A glutamate on a short helix marked the binding site on the target, a sequence from an Actinomycetes dihydroorotate dehydrogenase that may represent only part of the protein. The binder was an antibody Fv. All structures and binding outcomes described here were computed, not measured.

Target sequence: MDGVELEYQRLYLPPGTDRRAAVQILTMHAEFGHWELERLRLFPDGSRRVVLRRRRRPGGLPGYLPT

Starting Fv: VH: EVQLQESGAELVRPGTSVKMSCKAAGYSFRIHFLGWVKQRPGHGLEWIGDIFHGLNLINYNEKFKGKATLTADTSSSTAYMQLSSLTSEDSALYYCARGSLTSGFGLDYWGQGTLVTVSA VL: DIVMTQSPASLSASVGETVTITCRASENINNRLTWYQQKQGKSPQLLVYNADFLDEGVPSRFSGSGSGTQFSLKINSLQPEDFGSYYCQHFDNNSSTFGTGTKLEIK

This is the structural model for those sequences.
């Protein structure tokens, strides 16, 4: 993983989020954001904390364009 | 580009087990469904089960419970199916296929199939 | 257990004809119905999802319709590459079933 620029996103799935909703939320991030699963933890209250990762886009638009 | 590469053909004896693989590339393996499908000549397609590795979800067709075992390895982005107690009824072509949200969880990418021949 | 029955089981047609294949579910599956094409010796390919949405790259001569228990796949102006087997599939939370299949042959 040396030299790879990664960005991360955290998601919180509250207690009571059903299995189907969790699948849809995660698959949506994969398909529309090219996110991969870094980690998922299930907590005693039924909540889940998710860390997603992806490669940082070359060029970084719009953050790299002069305004 | 999504790719699913299945392991090679197997010639096996009745009563034994076989384990086949499906290596995924080009998509987020842990947060997509991966399904397994059986095809025998003259019998069409049968759903065996699927796995959503990131949530530890595995579903089986009741017909294949005890016959098929689905697993996955995150480090190699590879899914596995083991078939146990093989009989001639298990001789078939076995596909892996990805289910995607943008295709209504239809199987939008398929492997090339693993041919299993159970011969006495 | 949901049973998915396709009609006809086989069909002979000529290039340029229009054909319709049906799929019947034993109970209401809303629009959770997918159509696949399988050419001989090849893996299945997704054609239609959610009953009537064409997958990317599928020619517009294909169209899906229906809801509830009865669904159809229509192929206008058949091309040589359209011959093969067609399968419907339902998918819900925990299970899936394929239809019995329809073989489309050249006359």
């Amino acid at each position: 993983m040396d030299g790879v620029e990664l960005e991360y996103q955290r998601l919180y799935l509250p207690p009571g989020t059903d299995r189907r909703a969790a699948v849809q939320i995660l698959t949506m991030h994969a398909e529309f954001g090219h996110w991969e699963l870094e980690r998922l933890r299930l907590f005693p209250d039924g909540s889940r904390r998710v860390v997603l990762r992806r490669r940082r886009r070359p060029g970084g638009l719009p953050g790299y364009l002069p305004t | 580009e999504v790719q699913l590469q299945e392991s090679g053909a197997e010639l096996v004896r009745p009563g034994t087990s076989v384990k086949m693989s499906c290596k995924a590339a080009g998509y987020s393996f842990r947060i997509h469904f991966l399904g397994w499908v059986k095809q025998r000549p003259g019998h069409g397609l049968e759903w065996i089960g699927d796995i959503f590795h990131g949530l530890n979800l595995i579903n089986y067709n009741e017909k294949f419970k005890g016959k098929a075992t689905l697993t996955a390895d995150t480090s190699s982005s590879t899914a596995y199916m083991q078939l146990s107690s093989l009989t001639s009824e298990d001789s078939a072509l076995y596909y892996c296929a990805r289910g995607s949200l943008t295709s209504g969880f239809g199987l939008d990418y398929w492997g090339q199939g693993t041919l299993v021949t159970v011969s006495a | 257990d949901i049973v998915m029955t396709q009609s006809p089981a086989s069909l002979s047609a000529s290039v340029g004809e229009t054909v319709t294949i049906t799929c019947r579910a034993s109970e209401n599956i809303n629009n959770r119905l997918t159509w696949y094409q399988q050419k001989q010796g090849k893996s299945p390919q997704l054609l239609v999802y959610n009953a009537d949405f064409l997958d990317e790259g599928v020619p517009s001569r294909f169209s899906g319709s229906g809801s509830g228990t009865q669904f159809s796949l229509k192929i206008n102006s058949l091309q040589p590459e359209d011959f093969g087997s067609y399968y419907c599939q339902h998918f819900d939370n925990n299970s899936s079933t394929f239809g019995t299949g329809t073989k489309l042959e050249i006359k």

Numbering runs sequentially along each chain, not by an antibody scheme. H: and L: mark the binder's heavy and light chains, and residues without a prefix belong to the target.

The glutamate, E31, lay at one end of the helix and R19 and R20 at the other, with A22, V23, L26 and T27 between them. Strand residues E36, L37 and L40 flanked the helix. Each mutant was made from, and compared with, the incumbent, the best design up to that point.

The first mutant combined H:F33->V, H:F52->I, H:G54->K and H:T102->N, and seemed to hurt predicted binding severely. No reliable complex emerged. In the incumbent, H:F33 and H:F52 covered V23, H:F52 also met L26, and H:T102 hydrogen-bonded to E31 and rested against F32. Smaller side chains may have uncovered the helix, but the four effects could not be separated.

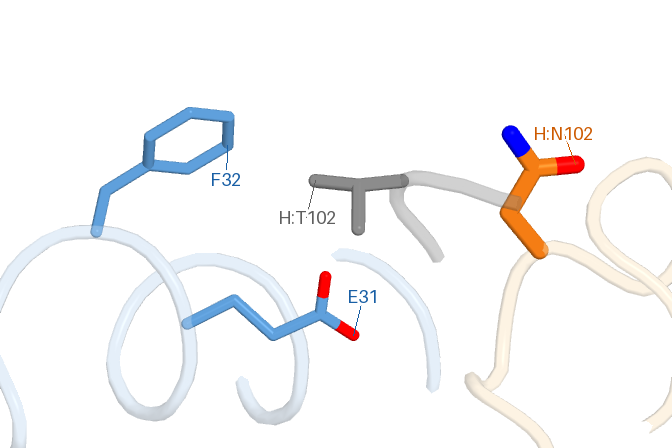
H:T102->N laid onto the earlier design's pose near E31 and F32, with the old side chain gray, the new one orange and target residues blue. Each close-up shows one of several predicted models, with close polar atoms joined by dashes; the text counts only contacts that most of the models share.

For H:D108->V, the predicted effect on binding was favorable. Neither residue at this CDR-H3 position made steady target contact, but H:R98 gained a salt bridge to E31, while H:T102 lost its packing against that glutamate. An aspartate here often pairs with the arginine at the base of the loop, so its removal may have freed H:R98. This mutant became the incumbent.

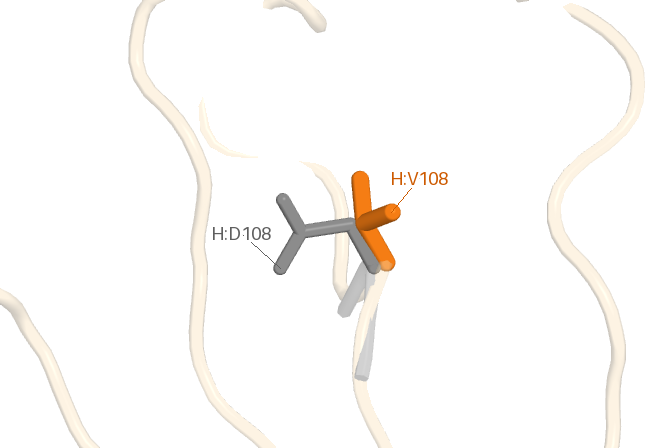
H:D108->V, with no target residue close enough to be drawn.

Per the model, H:S28->R, H:G54->D, H:L55->P and L:R32->S together probably impaired recognition severely. The fit could no longer be resolved. H:S28 had hydrogen-bonded to the W35 backbone, and H:L55 had lain against A22, V23, L26 and R48. Any relief from removing the positive charge of L:R32 near R20 was apparently outweighed.

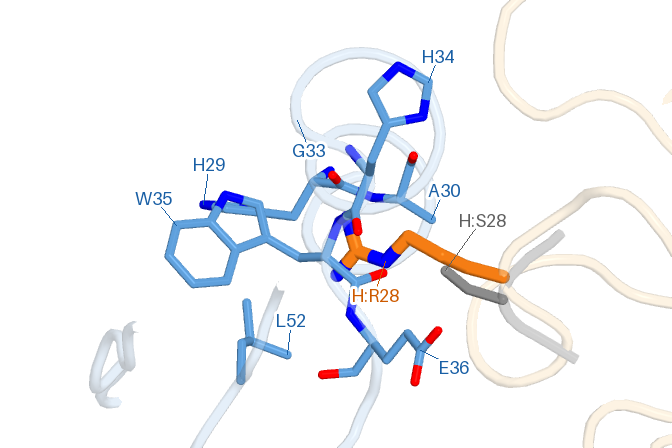
H:S28->R laid onto the earlier design's pose, near W35, E36 and neighboring target residues.

Following H:F52->V, H:L55->F, H:L101->I and L:N94->M, the Fv was expected to bind far less tightly. Its placement was uncertain. The heavy-chain substitutions stayed hydrophobic but reshaped side chains that fitted the helix, including H:L101 against T27 and M28. Methionine also could not reproduce the polar side chain of L:N94, a residue that had hydrogen-bonded to R19.

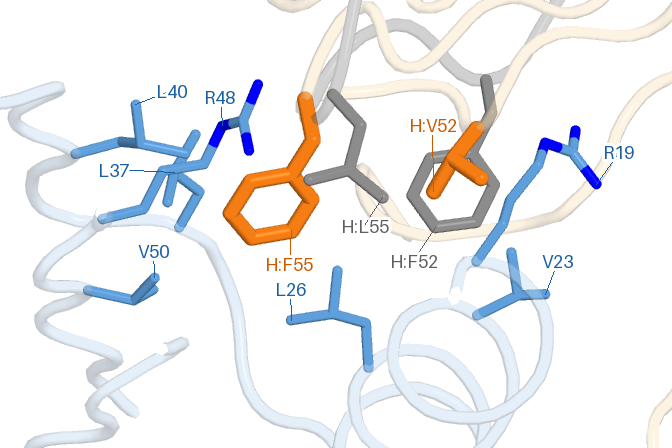
H:L55->F and H:F52->V near V23, L26, L40 and R48.

The combination of H:F52->Y, H:N59->A, H:R98->K and H:L101->E seemed highly damaging in the prediction. It gave no dependable interface. H:N59 had only grazed R19, whereas H:R98 supplied the salt bridge to E31. Glutamate at H:101 would have brought negative charge close to E31, a plausible but untested cause.

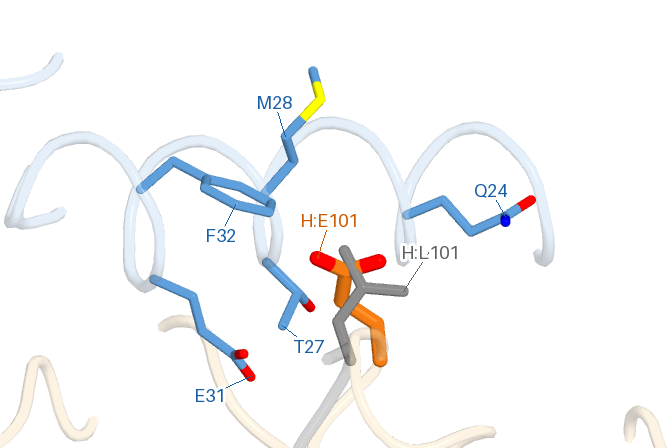
H:L101->E laid onto the earlier design's pose, near T27, M28 and E31.

For H:S28->Y, H:L55->M, L:R32->E and L:N93->D, the computed effect was strongly unfavorable. The model did not settle on a binding mode. L:R32 and L:N93 had both been near R20, where acidic replacements might have been complementary. However, the mutant also altered the contacts of H:S28 with W35 and E36 and of H:L55 with the helix, so the charge changes could not be judged alone.

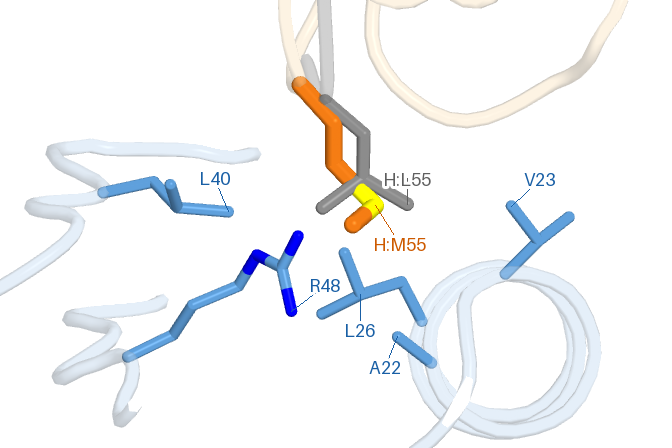
H:L55->M near A22, V23, L26, L40 and R48.

Per the model, H:I31->L with H:F33->Y probably enhanced recognition. Leucine kept the isoleucine's contacts with L26, A30 and L37 and its backbone hydrogen bond to T27, and also reached E36. Tyrosine sat on V23 as phenylalanine had, and H:S100 gained a hydrogen bond to E31. Leucine's different branching may have suited the groove between helix and strand. Both CDR-H1 substitutions entered the incumbent.

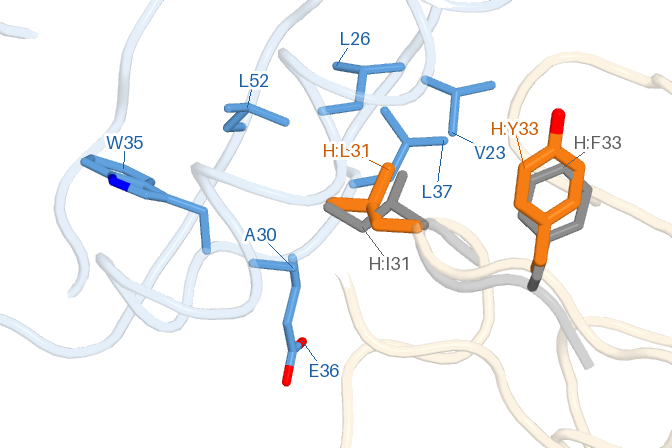
H:I31->L and H:F33->Y near V23, L26, A30, E36 and L37.

Following H:L31->Y alone, predicted binding was far weaker. No credible complex replaced the one in which leucine had nestled among L26, A30, E36 and L37. The groove had accepted both isoleucine and leucine, so the aromatic ring and its hydroxyl were probably too bulky or too polar.

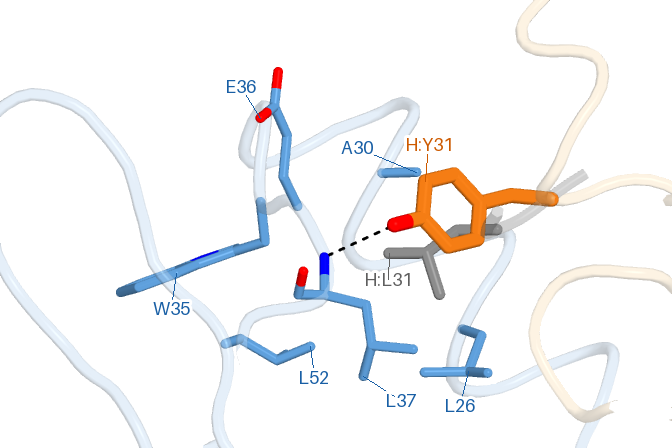
H:L31->Y near L26, A30, E36 and L37.

The pair H:G54->P and L:N94->H seemed to hurt modelled binding greatly. Proline packed against L37, which glycine had only brushed, and H:T102 regained its packing on E31. However, H:L55 lost L26, H:F105 lost V23 and T27, and histidine gave up the hydrogen bond to R19 for a marginal contact with R20. The new contacts apparently did not compensate for a looser hold on the helix.

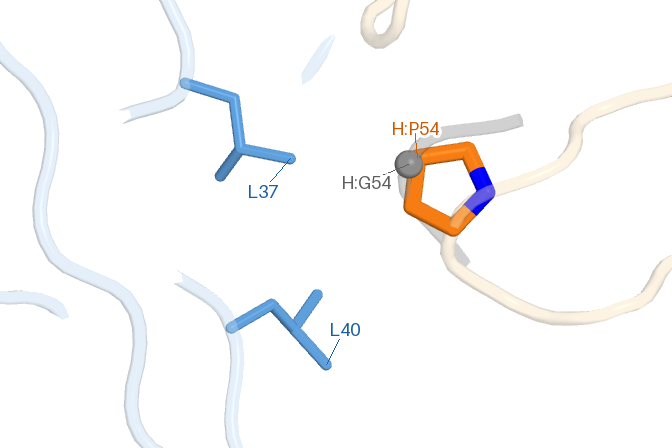
H:G54->P beside L37 and L40.

For H:G54->R, H:T102->I, L:F91->V and L:N93->D, the predicted effect was very unfavorable. The Fv could not be positioned with confidence. Isoleucine lacked the hydroxyl that H:T102 could offer E31, and arginine put a long, charged chain beside L37 and L40. L:N93 had touched R20, while L:F91 had made no steady target contact. No single cause could be assigned.

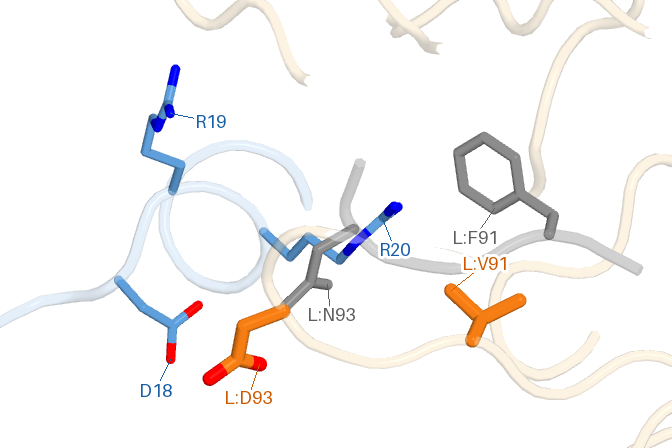
L:N93->D and L:F91->V near D18, R19 and R20.

Per the model, H:L55->N by itself probably impaired recognition severely. No well-defined interface remained. Leucine had covered A22, V23 and L26, and the similarly sized but polar asparagine was presumably a poor partner for this greasy patch.

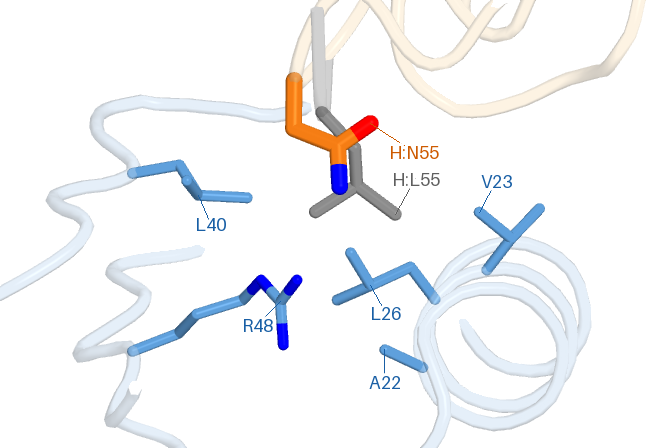
H:L55->N near A22, V23 and L26.

Following H:S28->H, H:G54->E, H:L55->F and L:N94->G, the Fv was predicted to bind much less tightly. The complex was again unresolved. These positions had contacted W35 and E36, the edge of L37 and L40, the helix face, and R19, respectively. Every mutant replacing H:L55 had fared badly, which suggested that shape mattered as well as hydrophobicity, although only asparagine was tested alone.

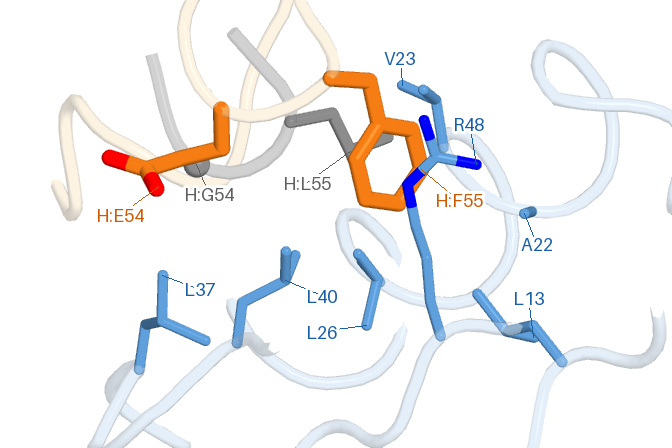
H:L55->F and H:G54->E near V23, L26, L37 and L40.

The H:S100->A change seemed to do essentially nothing to predicted binding. Alanine lost the serine's hydrogen bond to E31, and H:H32 lost its own bond to that residue. The remaining partners of E31 may have been sufficient. The incumbent kept serine.

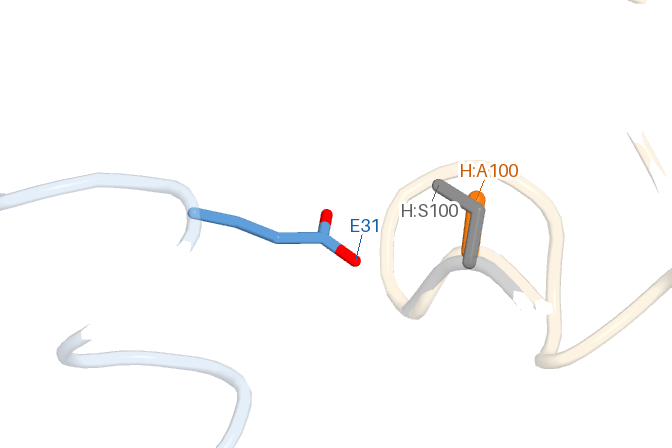
H:S100->A beside E31.

For H:G54->A, H:L57->I, H:L107->M and L:D92->N, the computed effect was favorable. Alanine added a faint contact with L26 to those with L37 and L40, and isoleucine lay on R19 as leucine had. Position H:107 still made no steady target contact, L:92 still only skimmed R20, and L:N94 lost its hydrogen bond to R19. These contacts did not explain the gain. All four substitutions passed into the incumbent.

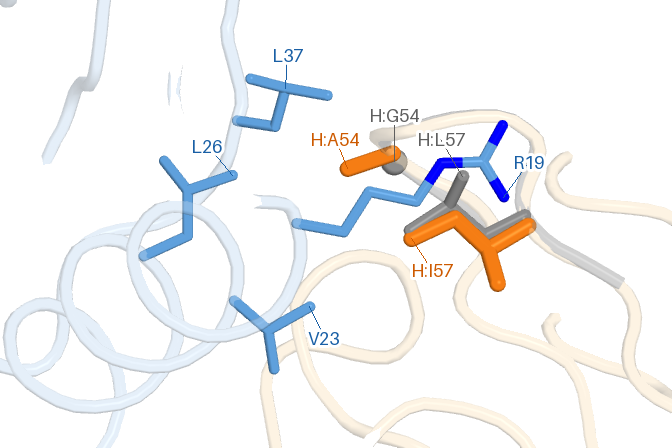
H:L57->I and H:G54->A near R19, V23, L26 and L37.

Per the model, the reversion H:Y33->F probably left recognition intact. Either ring rested on V23, so the hydroxyl appeared dispensable. This suggested that H:I31->L had driven the earlier paired gain, although the background had since changed. Tyrosine was retained.

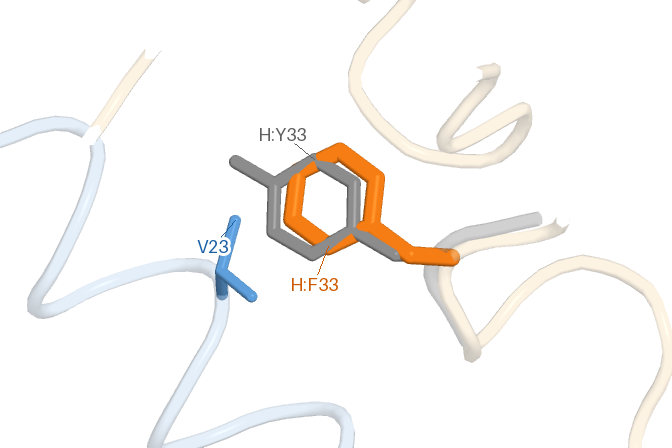
H:Y33->F beside V23.

The best design carried H:I31->L, H:F33->Y, H:G54->A, H:L57->I, H:L107->M, H:D108->V and L:D92->N. It was predicted to bind far better than the starting Fv, with a confidently modelled interface.

Final Fv: VH: EVQLQESGAELVRPGTSVKMSCKAAGYSFRLHYLGWVKQRPGHGLEWIGDIFHALNIINYNEKFKGKATLTADTSSSTAYMQLSSLTSEDSALYYCARGSLTSGFGMVYWGQGTLVTVSA VL: DIVMTQSPASLSASVGETVTITCRASENINNRLTWYQQKQGKSPQLLVYNADFLDEGVPSRFSGSGSGTQFSLKINSLQPEDFGSYYCQHFNNNSSTFGTGTKLEIK

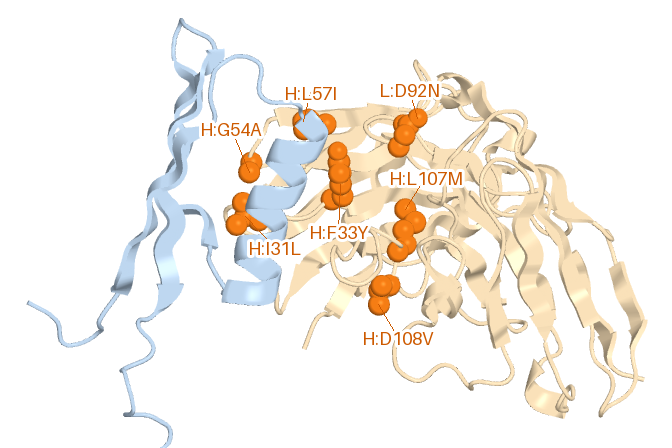
The final complex, with the target pale blue, the binder pale orange and side chains that differ from the start shown as orange spheres.

Overall, the predictions favored a heavy chain that covered the helix with closely fitted nonpolar side chains. These were leucine at H:31 in the groove by L26, A30 and L37, leucine at H:55 on A22, V23 and L26, and either phenylalanine or tyrosine at H:33 on V23, supported by H:F52, H:L101 and H:F105. At E31, they favored a salt bridge from H:R98, with valine rather than aspartate at H:108. Hydrogen bonds from H:T102 and the H:L101 backbone persisted there, whereas that from H:S100 appeared optional.

The clearest substitutions to avoid were tyrosine at H:31 and asparagine at H:55. Charged residues or proline at H:54, and larger residues at H:28, appeared only in poorly predicted combinations, so the preference for small side chains at those positions remained tentative.